The target is a helix-turn-helix protein from Pseudomonadota, possibly a single domain of it.

Target sequence: MELITGAQIRMARGYLRWSIKDLSNKAAIGTTTIKRMESANGVPDIKTSILQKIRLTFEDQGIIFIPQNGAGPGVRLKNPLEADQV

Starting nanobody, numbered sequentially along the chain like the target: DVQLVESGGGLVQPGGSLRLSCAYSGSITSNNVMDWYRQAPGKERELVAGIFTRISTGADSTNYADSVKGRFTISRDSAKNTVYLQMNSLKPEDTAVYYCNATIFPSDGYEDYWGQGTQVTVSS

Predicted structure:
């Protein structure tokens, strides 16, 4: 199971323009927990099942998480942007 | 208040199967995370499998530790308020106390609830 990082959570929220409260509502996870997960750049010290719940919440919105693979970890969009959004 | 009761543990020979059950009560919804953990003597408690229902699709999402993938299956019967762990092809290294865990997400954190555990022993 591949674990996402706090930096990747911030990247995904940034794309979606989600507040921490928006993510909290969508993932059904308390805001204090999300703040703790995002506080560092690495893999948060939290249960794997909670990380998976966050990951799937973002994947439902069209986010793909890219693991470190020579370059650092990141995110990309599943679907191309519309021509008027580029 | 959440209560969890595990059952189904026991002694089994290598290659055998067991089905663990976790009956739950209280304020548990499909969005809450239900996990199985295990702890062998002298080792740290480790995640075995987890399950929750995705809001977007209504389908269950499951995850497994690498050491049990392909051998163990987690499932839920919401009508019976029960989560199961089907354990096949059991090995001596699967010997542990298995714990059911529920994670509830209030607005300002999360809460964990644990069962008392059920012993699984794989030995000839």
């Amino acid at each position: 199971m591949e674990l996402i990082t706090g930096a990747q959570i911030r990247m995904a929220r940034g794309y979606l323009r989600w507040s921490i409260k928006d993510l909290s509502n969508k993932a059904a996870i308390g805001t204090t927990t999300i703040k703790r997960m995002e506080s560092a750049n690495g893999v948060p010290d939290i249960k794997t099942s909670i990380l998976q719940k966050i990951r799937l919440t973002f994947e439902d919105q069209g986010i793909i998480f890219i693991p470190q693979n020579g370059a650092g970890p990141g995110v990309r969009l599943k679907n191309p942007l519309e021509a008027d959004q580029v | 208040d959440v209560q969890l009761v595990e059952s189904g543990g026991g002694l089994v020979q290598p290659g055998g199967s067991l089905r663990l059950s976790c009956a739950y009560s209280g304020s548990i919804t499909s969005n809450n995370v239900m996990d199985w953990y295990r702890q062998a003597p002298g080792k740290e408690r480790e995640l075995v499998a987890g399950i929750f229902t995705r809001i977007s699709t209504g389908a269950d999402s499951t995850n497994y530790a690498d050491s049990v993938k392909g051998r163990f299956t987690i499932s839920r019967d919401s009508a019976k308020n029960t989560v199961y762990l089907q354990m096949n092809s059991l090995k001596p290294e699967d010997t542990a106390v298995y714990y059911c865990n529920a994670t509830i997400f209030p607005s300002d954190g999360y809460e964990d609830y644990w069962g008392q555990g059920t012993q699984v022993t794989v030995s000839s």

All structures and binding effects described here are predicted by computation, not measured in the laboratory.

Trial 1 makes the substitution I55K in the binder's CDR2, where the isoleucine only grazes the target's K26. According to the structural model, I55K leaves binding about the same. The lysine hydrogen-bonds to the backbone of target N25, and binder T103 gains contact with target I50. An exposed hydrogen bond competes with water, which may explain the lack of benefit. The starting design remains the baseline.

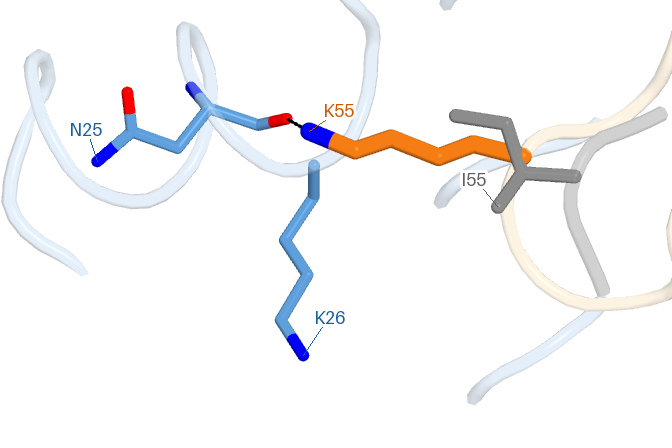
Binder substitution I55K beside target N25 and K26, with the old side chain in gray, the new one in orange and target residues in blue. Only one of the repeated predictions is pictured each time, with dashes for its possible hydrogen bonds; the text follows the consensus of the predictions, so the two can differ.

Trial 2 combines F52Y and I55W in CDR2 with F105I in CDR3. Binder F52 packs against target K53 and L56, I55 is peripheral, and F105 lies against target A28, I29, I50 and K53. With these substitutions, the complex is predicted to be less stable, and they are dropped. No reliable binding arrangement emerges. Altering both phenylalanines may disturb the nonpolar packing, though no single substitution can be blamed.

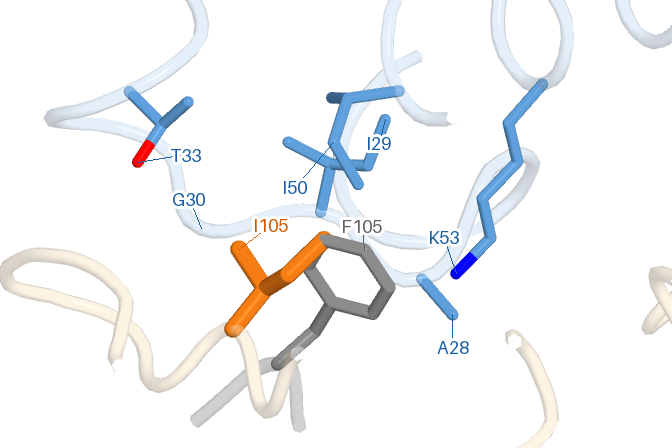
Binder substitution F105I with target A28, I29, I50 and K53.

Trial 3 tests N31L and D35K in CDR1, together with F105W. Binder N31 has a backbone-mediated hydrogen bond with target K53, D35 forms a salt bridge with target K47 and a hydrogen bond with S49, and F105 sits against target I29 and I50. We'd expect this variant to bind more weakly than the baseline, which stays. Its placement is uncertain, but a lysine facing target K47 could be repelled, and tryptophan may be too bulky for the phenylalanine's site.

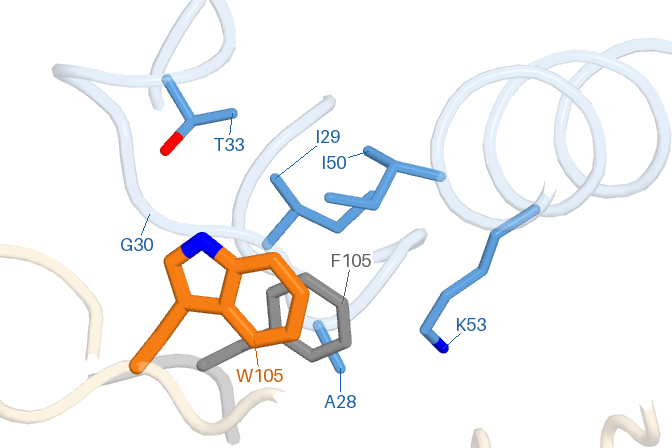
Binder substitution F105W, laid onto the baseline's pose, near target I29, I50 and K53.

Trial 4 pairs F52Y with S107P and D112E in CDR3. Binder F52 rests on target K53 and L56, S107 brushes target G30 and T31, and D112 forms a salt bridge with target K47. The predicted effect on binding is negative, so the baseline stands. The model cannot place this variant with confidence. Tyrosine adds a hydroxyl to a packing site, proline restricts the loop and glutamate lengthens the acid's reach, and any of these could be responsible.

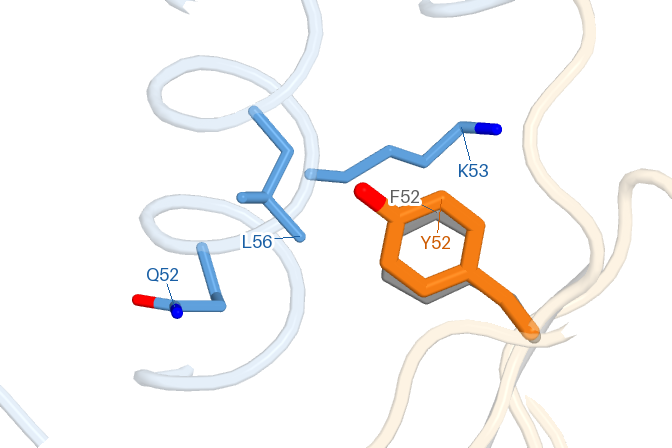
Binder substitution F52Y with target Q52, K53 and L56.

Trial 5 introduces F52S and, in CDR3, P106R. The binder's phenylalanine covers target K53 and L56, while its proline hardly reaches target G30. According to the model, the pair decreases binding, and neither is kept. There is no dependable structure to inspect, but serine is small and polar and probably cannot replace the ring's contact with the target helix.

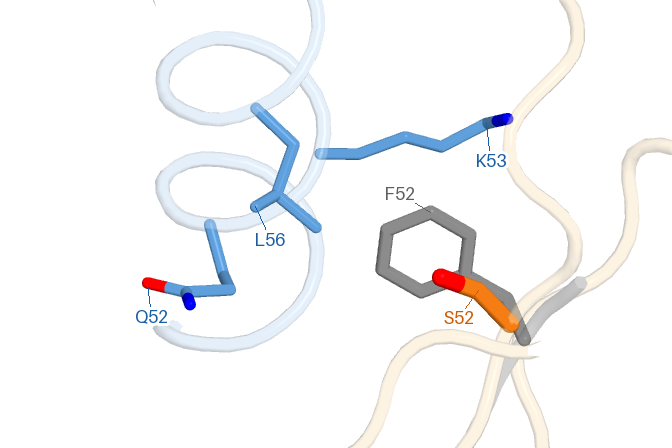
Binder substitution F52S with target Q52, K53 and L56.

Trial 6 makes D35Q, S107L and G109T. Binder D35 engages target K47 and S49, while S107 and G109 in CDR3 skim the target stretch from G30 to T33. If the binder acquires these substitutions, the complex is expected to be less stable, so the baseline is unchanged. The binding geometry is unresolved. Glutamine removes a charge that complements target K47, and the larger CDR3 side chains may crowd the loop.

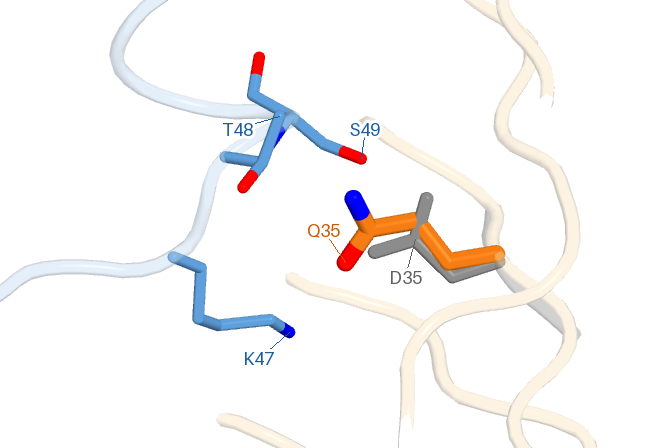
Binder substitution D35Q, laid onto the baseline's pose, near target K47, T48 and S49.

Trial 7 changes CDR3 with T103Y, D108G and G109S. Binder T103 hydrogen-bonds to target K47, and the other two make only glancing contact around target G30 and T32. For this variant, we'd expect weaker binding than the baseline's, and it is set aside. No trustworthy complex is predicted. A tyrosine may not fit where the short threonine meets the lysine, although the other substitutions could contribute.

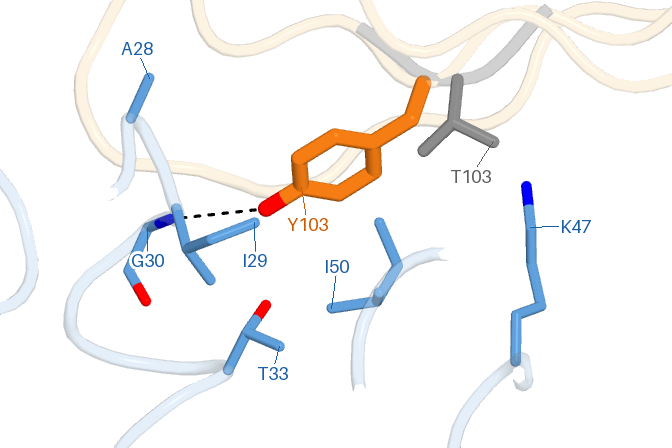
Binder substitution T103Y with target T33, K47 and I50.

Trial 8 makes Y110E alone, replacing a CDR3 tyrosine that packs against target T33, I46 and I50. The predicted effect on binding is positive, and this design becomes the baseline. The glutamate hydrogen-bonds to target T33 and forms a salt bridge with R36. Binder F105 shifts from target A28 and K53 toward G30 and T33, binder D108 gains a hydrogen bond to target T31, and binder D35 loses its salt bridge with target K47. Pairing an acid with the arginine, along with this resettling, apparently outweighs the lost contacts.

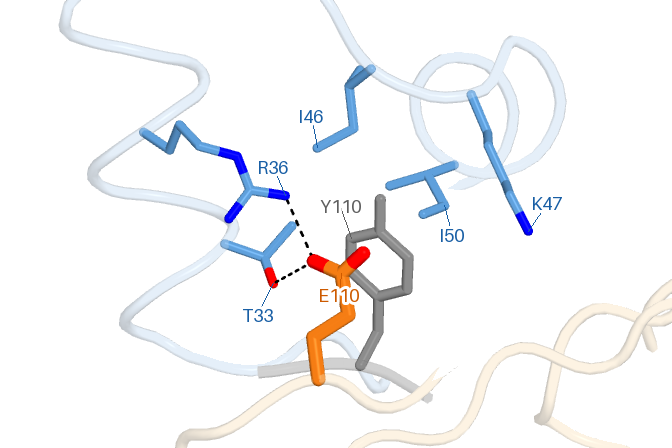
Binder substitution Y110E with target T33, R36, I46 and I50.

Trial 9 combines V33P in CDR1 with I55K and G109D. In the baseline, binder V33 packs against target S49 and K53, I55 now rests on target A28, and G109 just reaches target G30. According to the model, the combination increases binding, and all three are carried forward.

The proline keeps the valine's contacts and adds target I50, while the lysine lies against target N25 and bonds to its backbone. The aspartate touches target T32, hydrogen-bonds to T33 and forms a salt bridge with R36. Binder D108 trades its earlier hydrogen bonds for a backbone-to-backbone one with target T31. Since I55K alone was neutral in the starting design, the proline's packing and the added acid are likelier sources of the gain, but neither is isolated.

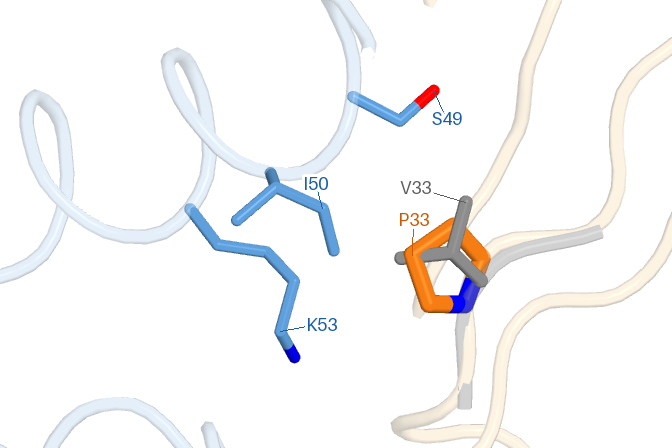
Binder substitution V33P with target S49, I50 and K53.

Trial 10 tests F105T and D108A. Binder F105 now packs against target I29, G30, T33 and I50, while D108 touches target G30 and pairs its backbone with that of T31 to T33. With both substitutions, the complex is predicted to be far less stable, and the baseline stays. The model finds no convincing arrangement. Alanine can still make backbone hydrogen bonds, so suspicion falls mainly on the loss of the aromatic ring.

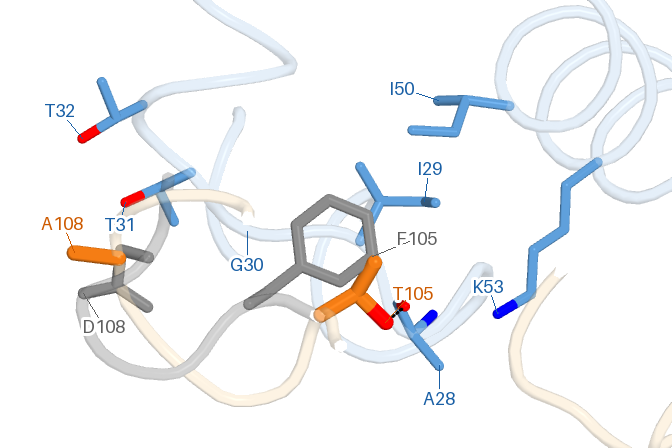
Binder substitutions F105T and D108A with target I29, G30, T31, T32 and I50.

Trial 11 makes D108G alone, removing the side chain of the binder residue that lies on target G30 and bonds to the backbone of T31 to T33. We'd expect binding on par with the baseline's, and the substitution is not adopted. Glycine preserves the backbone pairing, although the G30 contact goes, as does one between binder N63 and target Q52. In this baseline, position 108 seems to work mostly through its main chain, which further implicates F105T in trial 10.

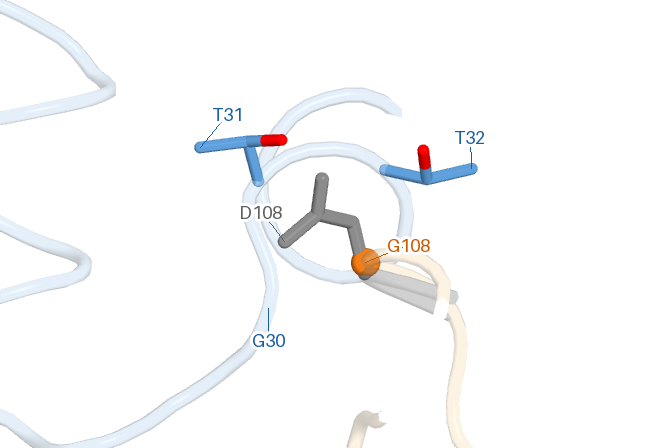
Binder substitution D108G with target G30, T31 and T32.

Trial 12 brings together N31Q and N32D in CDR1 and S107G in CDR3. Binder N31 has its backbone-mediated bond with target K53, N32 has no persistent contact, and S107 grazes target T32. The computed effect on binding is positive, making this the new baseline.

The longer glutamine keeps the K53 bond and reaches target A28. The new aspartate stays clear of the target, and the glycine only brushes target G30. Binder N63 gains a hydrogen bond to target Q52, and binder D108 moves from target G30 onto T31, giving up its backbone bond with T33. Added reach and a more flexible CDR3 may both help, but their shares are unknown.

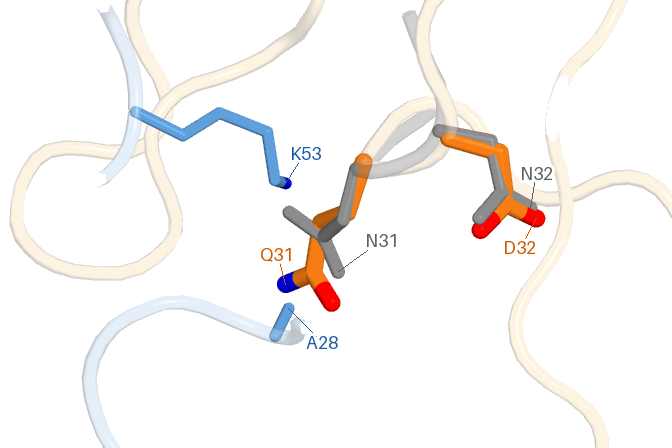
Binder substitutions N31Q and N32D with target A28 and K53.

Trial 13 makes P33M, D35G and F105M. Binder P33 sits against target S49 and K53, D35 hydrogen-bonds to target S49, and F105 covers the patch around target I29 and I50. According to the model, these substitutions greatly decrease binding, and they are discarded. No credible pose results. Flexible methionines may be poor replacements for compact rings, and glycine cannot supply the aspartate's side-chain hydrogen bond.

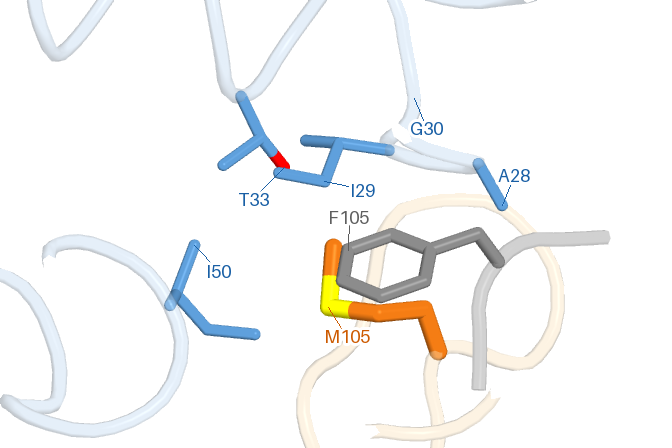
Binder substitution F105M with target I29, G30, T33 and I50.

Trial 14 tests F52L alone, where the binder's ring now packs against target Q52 and K53. With leucine here, the complex is expected to be less stable, so F52 stays. Leucine keeps both contacts and even adds target L56, but binder Q31 loses target A28, framework L47 loses target T48, and binder K55 loses its bond to target N25. New contacts from binder T103 and D109 evidently do not compensate. The flat ring may seat the whole binder better than a branched side chain does.

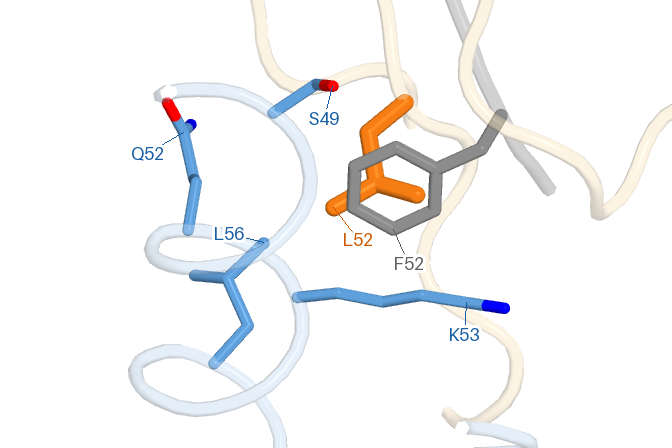
Binder substitution F52L with target Q52, K53 and L56.

Trial 15 combines S56P in CDR2 with F105L and D108H. Binder S56 hydrogen-bonds to target D60, and F105 lies against target I29, G30, T33 and I50. Binder D108 bonds with target T31 and T32 and, in this baseline, forms a salt bridge with K21. We'd expect far weaker binding than the baseline's, and nothing is carried forward. The pose is too uncertain to read, but the variant removes a hydroxyl, an aromatic ring and a negative charge that each had target partners.

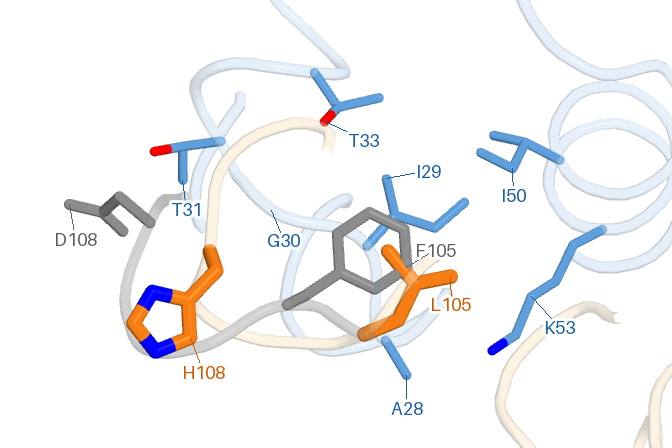
Binder substitutions F105L and D108H with target I29, G30, T31, T33 and I50.

Trial 16 introduces P33E, G107I and D108S. Binder P33 packs against target S49 and K53, G107 passes lightly by target G30, and D108 engages target K21, T31 and T32. The predicted effect on binding is strongly negative, and the baseline is retained. The model cannot settle on a complex. A charge at the proline's packing site or bulk in the CDR3 loop could be responsible, and the aspartate's side chain may matter more now than in trial 11.

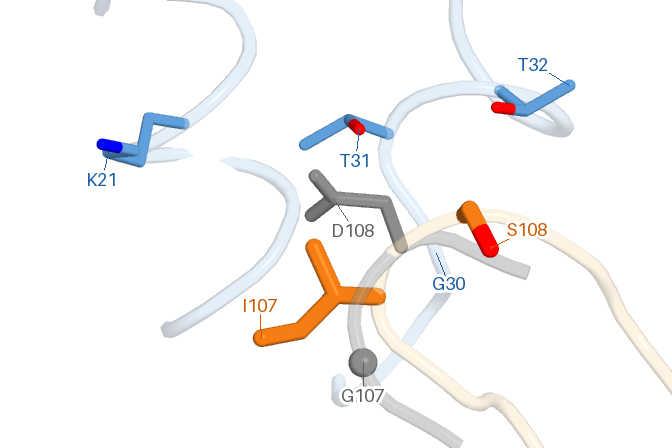
Binder substitutions G107I and D108S with target K21, G30, T31 and T32.

Trial 17 makes T29S in CDR1 and P106R in CDR3, at binder positions with no lasting target contact. According to the model, the pair increases binding, and both are kept. Neither new residue touches the target consistently. Binder D109 gains a hydrogen bond to target T32, while binder D108 stops packing against target T31. These contacts do not really explain the gain, which may come from loop shape. The result does suggest that F52S was the liability in trial 5, although the baseline was different.

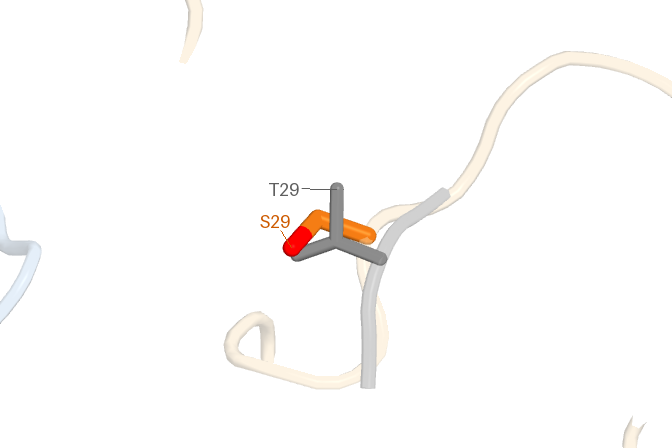
Binder substitution T29S, with no target residue close enough to be drawn.

The design from trial 17 is the best overall, with a confidently modelled interface and far stronger predicted binding than the start. It carries T29S, N31Q, N32D, V33P, I55K, P106R, S107G, G109D and Y110E.

Final sequence: DVQLVESGGGLVQPGGSLRLSCAYSGSISSQDPMDWYRQAPGKERELVAGIFTRKSTGADSTNYADSVKGRFTISRDSAKNTVYLQMNSLKPEDTAVYYCNATIFRGDDEEDYWGQGTQVTVSS

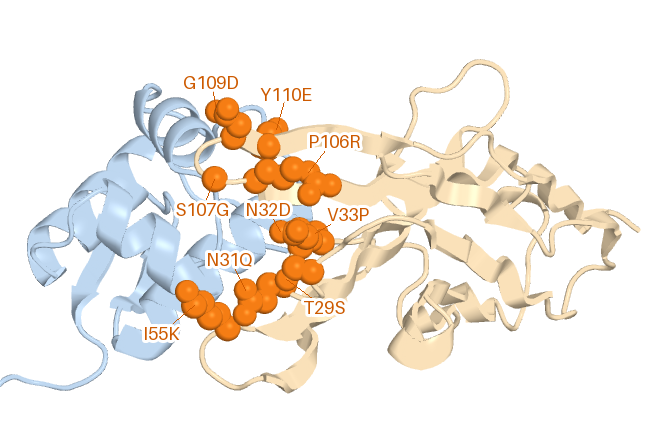
The whole final complex, with the target in pale blue, the binder in pale orange and side chains that differ from the start as orange spheres.

The predictions favor a binder that combines aromatic packing with an acidic CDR3. They favor phenylalanine at binder 105, against target I29, G30, T33 and I50, and at binder 52, against target Q52 and K53. Every variant replacing either ring is predicted to bind more weakly, though only F52L was tested alone. The clearest single gain is glutamate at binder 110, facing target T33 and R36. Beside it, binder D108 and D109 hydrogen-bond to the target's T31 and T32 region, with D108 working partly through its backbone.

The favored design also keeps short polar or acidic side chains around target K47, supplied by binder N101, T103 and D112, with binder D35 bonding to target S49. Binder P33 offers compact packing against target S49 and K53, and binder Q31 reaches target A28. Target D60 is met by a basic residue and a hydroxyl, binder R54 and S56, while framework positions 61 to 63 hydrogen-bond to target Q52.

The predictions argue against replacing either phenylalanine and, more tentatively because these substitutions came in groups, against removing the acid at binder 35, putting a long side chain at 33, or adding bulk at 103 or 107.